# Editing an antibody against a CRM domain-containing protein

Target, a CRM domain-containing protein from Thermoprotei: MSSEKEFRRKLERRDVNRIMSTEKAVIRIGVKGLTEGLLNEIKRQLNARGVIKIRVLKSVREKITEEDLKEFLRKINARIISRRGYVYLVAKT

Starting Fv, with heavy (HC) and light (LC) chains each numbered sequentially: VH: EVKLVESGGDLVKPGGSLKLSCAASGFTFSNYDMSWVRQTPDKRLEWVATISQRSRYTYYPDSVKGRFTISRDNAKNTLYLQMSSLKSEDTAMYYCARFNEFGYPDLDYWGQGTTVTVSS VL: DIELTQSPSSLTVTAGEKVTMSCKSSQSFDVGDYVGYQITWYQQKPGQPPKLLIYWASNRASGVPDRFTGSGSGRDFTLTISSVQAEDLAVYYCQNNRHSTYTFGAGTKLELK

Co-folded model of the target and the binder:
């Protein structure tokens, strides 16, 4: 815990901007939607990385709203911390 | 300039009903989750209700669940709180508050509040 | 539900002094990483609504002076004002911002001599 805390301190605004501009999404949400398997994968990635970039693919953006994504993430105590179109930076709360 | 202006606070008797409004301006209202938070006479702050950007999800603590209904009209940039079965412990200053656009940090702008007094 | 205990309930100091106040959680925010510190601090000056001061235990909101520092982890969080100024007269509230429990502490009132 403490070593992870020291390594993974709170993100600053510049880190968020850099990640959103330059890194590829770790998770892509497509036609299968917001499944239990996806939720478990997001949880695993957050435990490993602390923050992750998620993209909602254009094909499903009308079916999967930001509200739906927020409620989905709420189940694993995760929260959107940045948004750029349909790309989200997500962190554990 | 972000501005939130609450109205509709009044003196009501126990068991009564009241509807509060919050007029929003200076930001794109439909991009933000919104909350009501109340401050009781002893100065304690209590969360009352939250509604998502386009009303798909609402959340309440057990103390008001079933009695209060949060709603919003994005075309009018207005947040509402319908209160019913009011109790003396609902006496408070009621604030309209905005979540950060991303959900971080929690409540970044608050209105001036409107006072609800529940008294026989 | 998470309970937050703030101490002291009030402080009286002179301008220029360092002030530290505590917020203790009934449960640990031990999710480990960046999000384990889900304590928010608000400042409420007399006659005004609360204003966001510190989020995620240690991040200053826009426009908040450097003299305000939030810190802590697990169950124990602090707000420090390195050199109190006259305009800092307020009640300071901590808040748990874990989903659906948004619990506030009872507040610490800062008074100036």

All structures and binding effects here are computed predictions rather than measurements.

## Round 1: HC Y57F/F102P

Problem: What do HC Y57F in CDR-H2 and HC F102P in CDR-H3 do to the starting design?

Solution: They are predicted to weaken binding greatly. HC Y57 lies against target E67, D68 and E71 and hydrogen-bonds to D68, while HC F102 covers target I81, S82 and R83. The variant cannot be placed reliably, so the missing hydroxyl and the ring lost to proline are both only suspects.

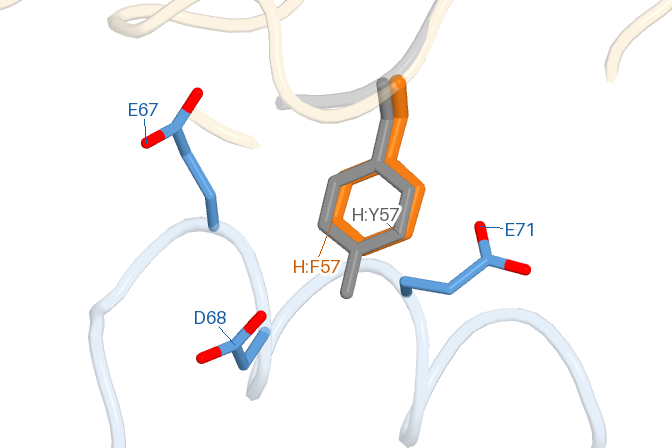
HC Y57F overlaid on the earlier pose, with the old side chain gray, the new one orange and target E67, D68 and E71 blue. The close-ups each come from a single predicted structure, whose polar contacts are dashed; the description keeps to bonds found in a majority of the models.

## Round 2: HC D33S, LC N59H

Problem: How does HC D33S in CDR-H1 fare with LC N59H in CDR-L2?

Solution: Predicted binding weakens sharply, and the pose is uncertain. Serine cannot keep the salt bridge from HC D33 to target K70, a plausible cost, though LC N59, which grazes target L11, also changes.

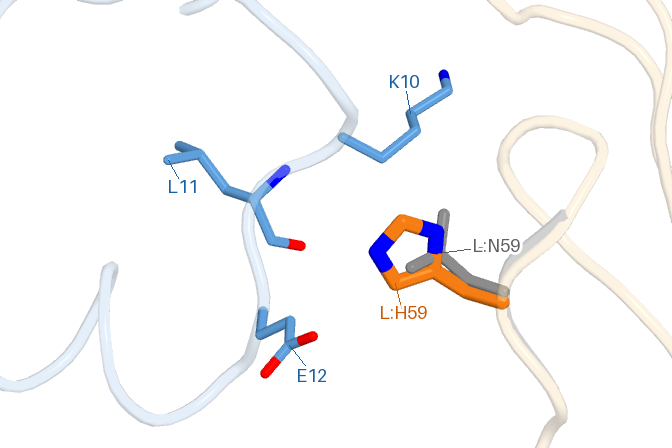
LC N59H overlaid on the earlier pose, near target K10, L11 and E12.

## Round 3: HC Y57K, LC G36E

Problem: What if HC Y57K and, in CDR-L1, LC G36E each add a charge?

Solution: Binding is predicted to weaken greatly, with no dependable pose. Lysine could complement target E67, D68 and E71 but lacks tyrosine's flat packing surface. LC G36 has no stable contact, though replacing glycine may restrict its loop.

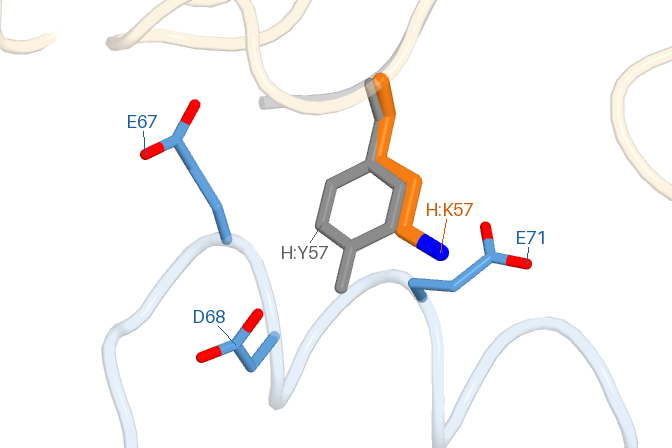
HC Y57K overlaid on the earlier pose, near target E67, D68 and E71.

## Round 4: HC S52R, LC G36F

Problem: What comes of HC S52R in CDR-H2 together with LC G36F?

Solution: The pair is predicted to weaken binding severely. Small HC S52 fits against target E67 and hydrogen-bonds to it. Arginine may crowd that site despite its favorable charge, or phenylalanine may distort CDR-L1; the pose is too uncertain to tell.

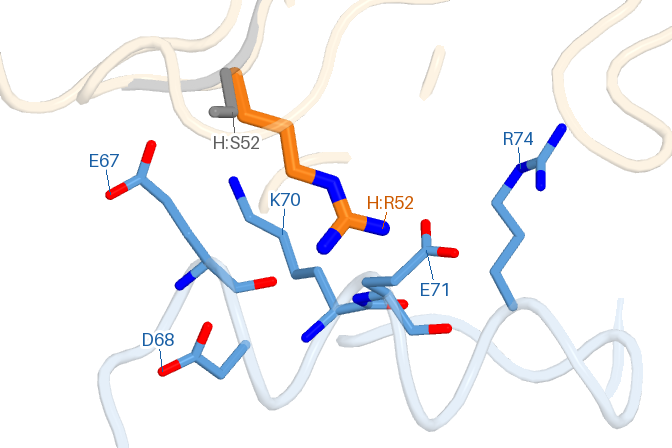
HC S52R overlaid on the earlier pose, near target E67, K70 and E71.

## Round 5: HC Q53Y/Y104F

Problem: How does binding respond to HC Q53Y in CDR-H2 and HC Y104F in CDR-H3?

Solution: It is predicted to weaken greatly. HC Q53 touches target E67 and hydrogen-bonds to K70, while HC Y104 rests on target R79 and I81. A rigid ring may fit poorly in glutamine's place, but no reliable pose confirms this.

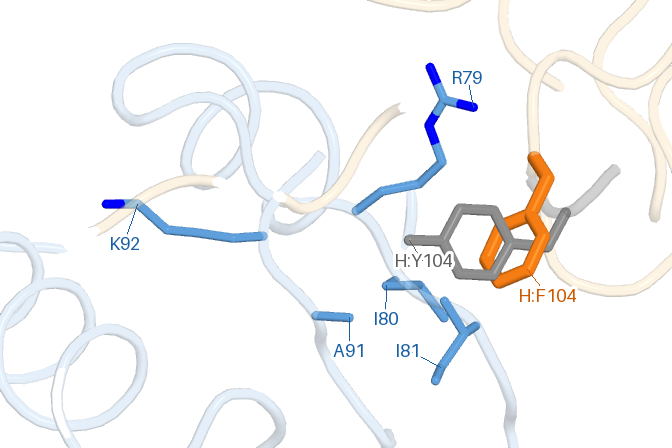
HC Y104F overlaid on the earlier pose, near target R79, I80 and I81.

## Round 6: HC R56K, LC V31N

Problem: What follows from HC R56K in CDR-H2 and LC V31N in CDR-L1?

Solution: They are predicted to strengthen binding and enter the running best. HC K56 keeps arginine's backbone hydrogen bond to target E67 and salt bridge with D68, but not its packing against E67. LC N31 loses valine's faint contact with target K92. These contacts do not explain the gain.

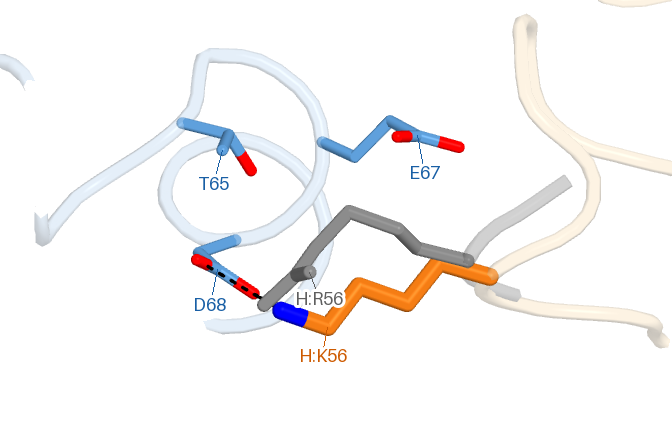
HC R56K beside target T65, E67 and D68.

## Round 7: HC Y57S, LC D33E

Problem: How does HC Y57S fare alongside LC D33E in CDR-L1?

Solution: Predicted binding is far weaker than for the running best, with no trustworthy pose. Serine retains a hydroxyl but probably cannot reach target D68 or pack as tyrosine does. LC D33 has no consistent contact to lose.

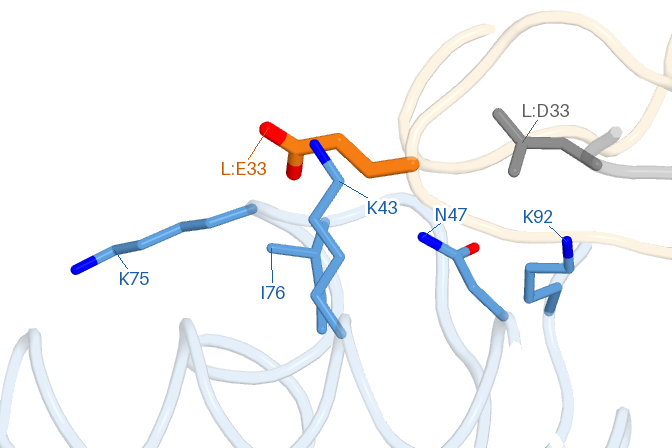
LC D33E overlaid on the earlier pose, with target K43, N47, K75 and K92.

## Round 8: HC Y57N/E101R

Problem: What happens when HC Y57N accompanies HC E101R in CDR-H3?

Solution: The edits are predicted to weaken binding greatly, leaving the pose unresolved. One removes the ring from the target's acidic helix. The other reverses the charge that pairs HC E101 with target R83, possibly turning attraction into repulsion.

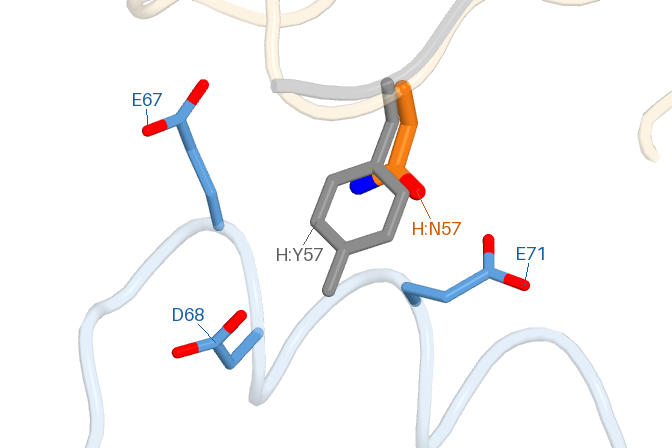
HC Y57N overlaid on the earlier pose, near target E67, D68 and E71.

## Round 9: HC D33E/R54Y

Problem: What is the effect of HC D33E plus HC R54Y in CDR-H2?

Solution: Binding is predicted to weaken. The longer HC E33 pairs with target R74 instead of K70, while HC Y54 keeps a backbone hydrogen bond to target E67 and adds packing there. Hydrogen bonds vanish from HC Q53 to target E66 and K70, and from LC S100 to target R74, perhaps outweighing that addition.

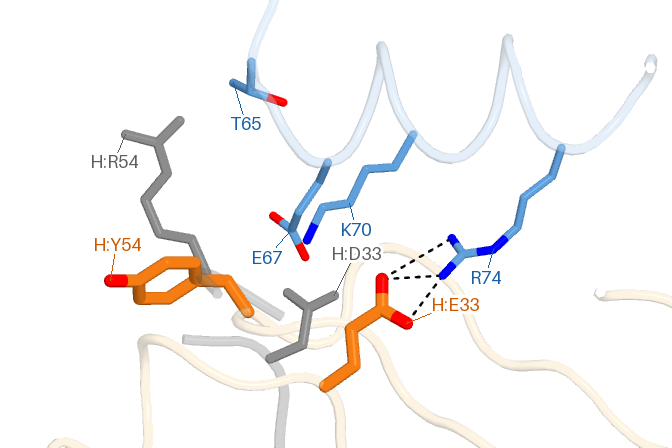
HC D33E/R54Y beside target E67, K70 and R74.

## Round 10: HC R54S/Y57T

Problem: How do two small polar residues, HC R54S/Y57T, suit CDR-H2?

Solution: They are predicted to weaken binding sharply, and no pose is convincing. HC R54's hydrogen bond to target E67 involves backbone and might survive, so the loss of HC Y57's packing seems the likelier cause.

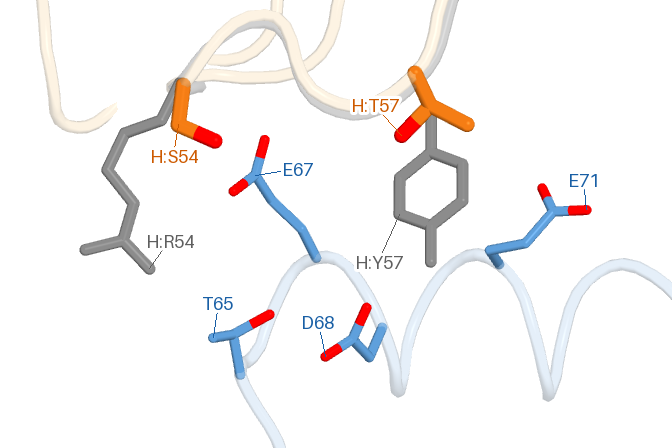
HC R54S/Y57T overlaid on the earlier pose, near target E67, D68 and E71.

## Round 11: HC N100L/F102P/G103S

Problem: What does HC N100L/F102P/G103S do in CDR-H3?

Solution: Predicted binding weakens greatly. Of the original three, only HC F102 consistently touches the target, along I80 to R83. Proline removes that aromatic ring and may bend the loop, though the variant's placement is uncertain.

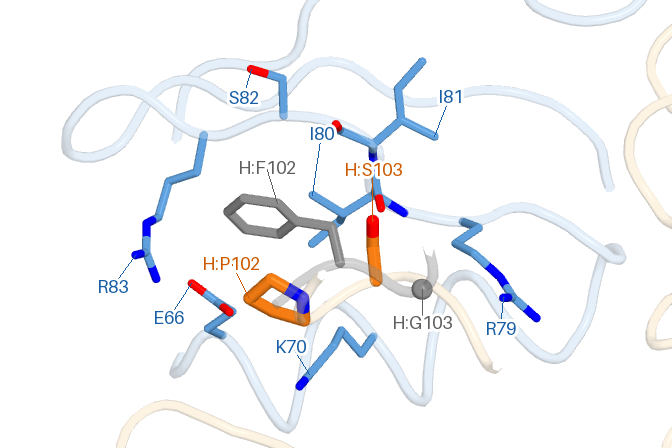
HC F102P/G103S overlaid on the earlier pose, near target I80, I81, S82 and R83.

## Round 12: HC R54L, LC W56A

Problem: What if HC R54L comes with LC W56A in CDR-L2?

Solution: This is predicted to weaken binding severely, and the antibody sits differently. HC L54 hydrogen-bonds to target E62 instead of E67. LC W56 lies against target L11 and I81, whereas alanine only brushes target N17, S21 and R84. Losing that large hydrophobic surface may unseat the antibody.

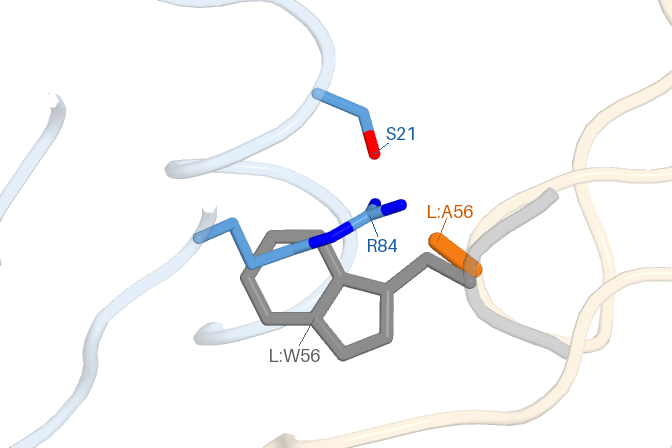
LC W56A near target S21 and R84, with the old binder overlaid on the new pose.

## Round 13: HC G103S/Y104N, LC S100F

Problem: How does HC G103S/Y104N fare with LC S100F in CDR-L3?

Solution: The trio is predicted to strengthen binding and joins the running best. LC F100 trades serine's hydrogen bond to target R74 for packing against K70 and R74, whose long side chains can support a ring. HC S103 newly grazes target R13, and HC N104 gives up tyrosine's contact with target I81.

Elsewhere, HC F102 leaves target I80 and I81, while LC D33 gains a hydrogen bond to the target backbone at R49, and LC Y37 gains them at target G50 and K92. No single edit can be credited.

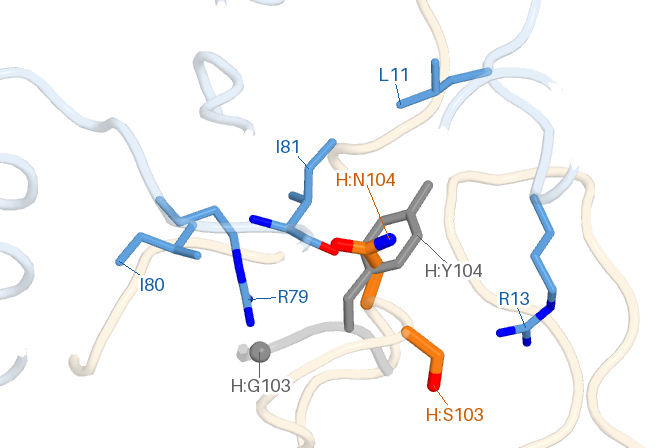
HC G103S/Y104N beside target R13, R79 and I81.

## Round 14: LC Q38Y/N59L

Problem: What results from LC Q38Y in CDR-L1 together with LC N59L?

Solution: The pair is predicted to weaken binding. In the running best, LC Q38 and N59 hydrogen-bond to the target backbone at K92 and L11, respectively. Both bonds disappear, the pose shifts, and LC D33 loses its backbone pairing with target R9 and R49. Tyrosine's new packing against target R79 and I81 apparently cannot compensate.

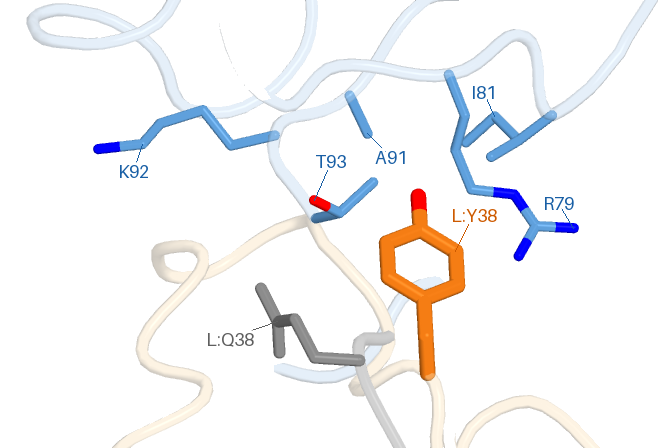
LC Q38Y beside target R79, I81, K92 and T93.

## Round 15: HC Y57K/S103Y

Problem: What happens when HC Y57K is paired with HC S103Y?

Solution: Much weaker binding is predicted, without a credible pose. Lysine again removes the ring lying on target E67, D68 and E71, and the new tyrosine may be too bulky where HC S103 skims target R13.

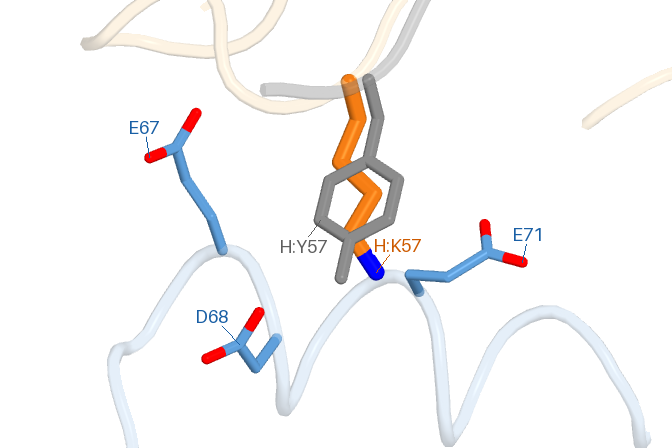
HC Y57K overlaid on the earlier pose, near target E67, D68 and E71.

## Round 16: HC Q53S, LC N97I

Problem: How does binding respond to HC Q53S and, in CDR-L3, LC N97I?

Solution: It is predicted to strengthen, and both edits are kept. HC S53 merely brushes target E67, giving up glutamine's hydrogen bonds to E66 and E67. LC I97 retains the backbone hydrogen bond to target R79 and adds packing against T93, while HC S103 gains a backbone hydrogen bond to target R13. Isoleucine's nonpolar surface may help, but neither edit is tested alone.

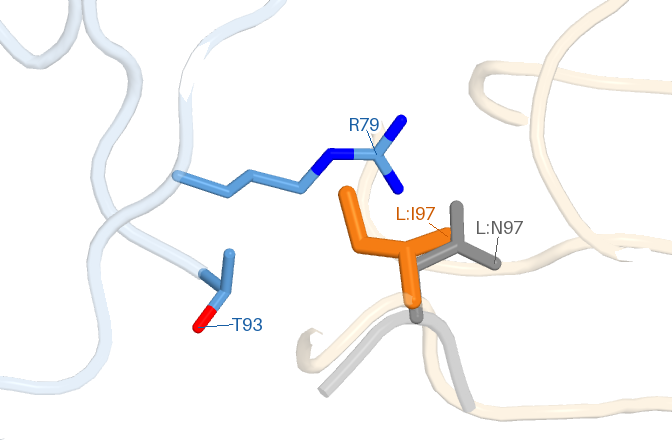
LC N97I beside target R79 and T93.

## Round 17: HC S55G, LC Q38D

Problem: What comes of HC S55G in CDR-H2 with LC Q38D?

Solution: They are predicted to weaken binding greatly. LC Q38 now only grazes target T93; aspartate packs there and forms a salt bridge with target R79. However, HC G55 loses serine's backbone hydrogen bond to target E67, HC F99 leaves target R79, and HC E101 loses its salt bridge with target K70. These losses seem to outweigh the new charge pair.

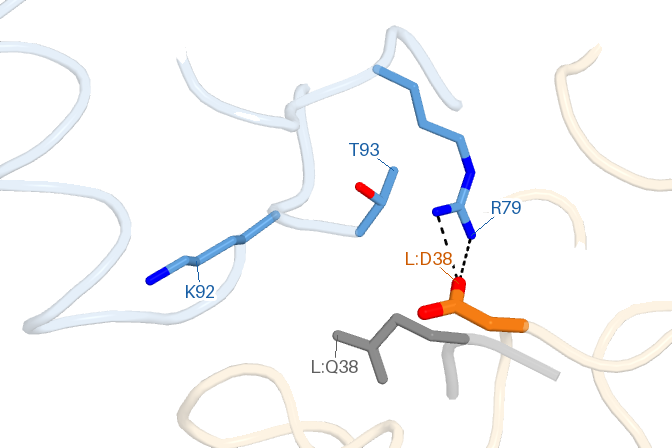
LC Q38D beside target R79, K92 and T93.

## Round 18: HC F102P, LC Y37L/I97H

Problem: What if HC F102P accompanies LC Y37L/I97H, in CDR-L1 and CDR-L3?

Solution: Predicted binding weakens sharply, and the pose shifts. HC P102 still touches target R83 but loses S82 and R13. LC Y37 nestles against target L11, V51, A91 and K92 and bonds to the target backbone, whereas leucine only skims target T93. Target R79 loses its hydrogen bond with LC position 97 and its salt bridge with HC D106. Any of the edits could contribute.

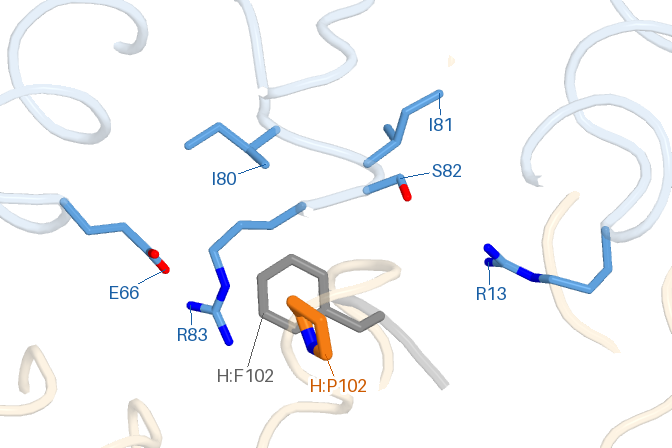
HC F102P beside target R13, S82 and R83.

## The overall best design

The round 16 design carries HC Q53S/R56K/G103S/Y104N and LC V31N/N97I/S100F. It has a confidently modelled interface and is predicted to bind far more strongly than the start.

Final sequence: VH: EVKLVESGGDLVKPGGSLKLSCAASGFTFSNYDMSWVRQTPDKRLEWVATISSRSKYTYYPDSVKGRFTISRDNAKNTLYLQMSSLKSEDTAMYYCARFNEFSNPDLDYWGQGTTVTVSS VL: DIELTQSPSSLTVTAGEKVTMSCKSSQSFDNGDYVGYQITWYQQKPGQPPKLLIYWASNRASGVPDRFTGSGSGRDFTLTISSVQAEDLAVYYCQNIRHFTYTFGAGTKLELK

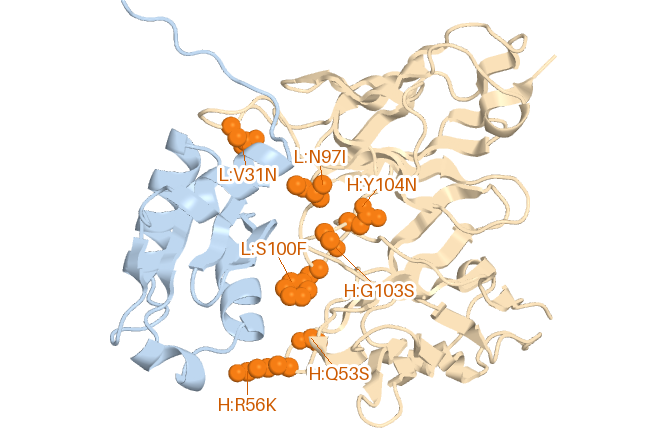
The final complex, with the target pale blue, the binder pale orange and the side chains that differ from the start as orange spheres.

## What does this target want from a binder?

Along the target helix from E66 to R74, the predictions favor tyrosine at HC 57, small serines at HC 52 and 55, and matched charges: HC D33 and E101 for target K70, and HC K56 for target D68. The best design also lays an aromatic ring, LC F100, against target K70 and R74.

On the target's strands and N-terminal segment, they favor large aromatics at HC 102, LC 37 and LC 56, supported by hydrogen bonds to the target backbone from LC D33, Y37 and N59. Target R79 is held by HC F99, HC D106 and LC I97.

The predictions discourage replacing HC Y57, putting proline at HC 102, shrinking LC W56, or gaining one contact at the expense of several, as in the LC Q38 variants. Because edits always come in combination, each preference remains an inference.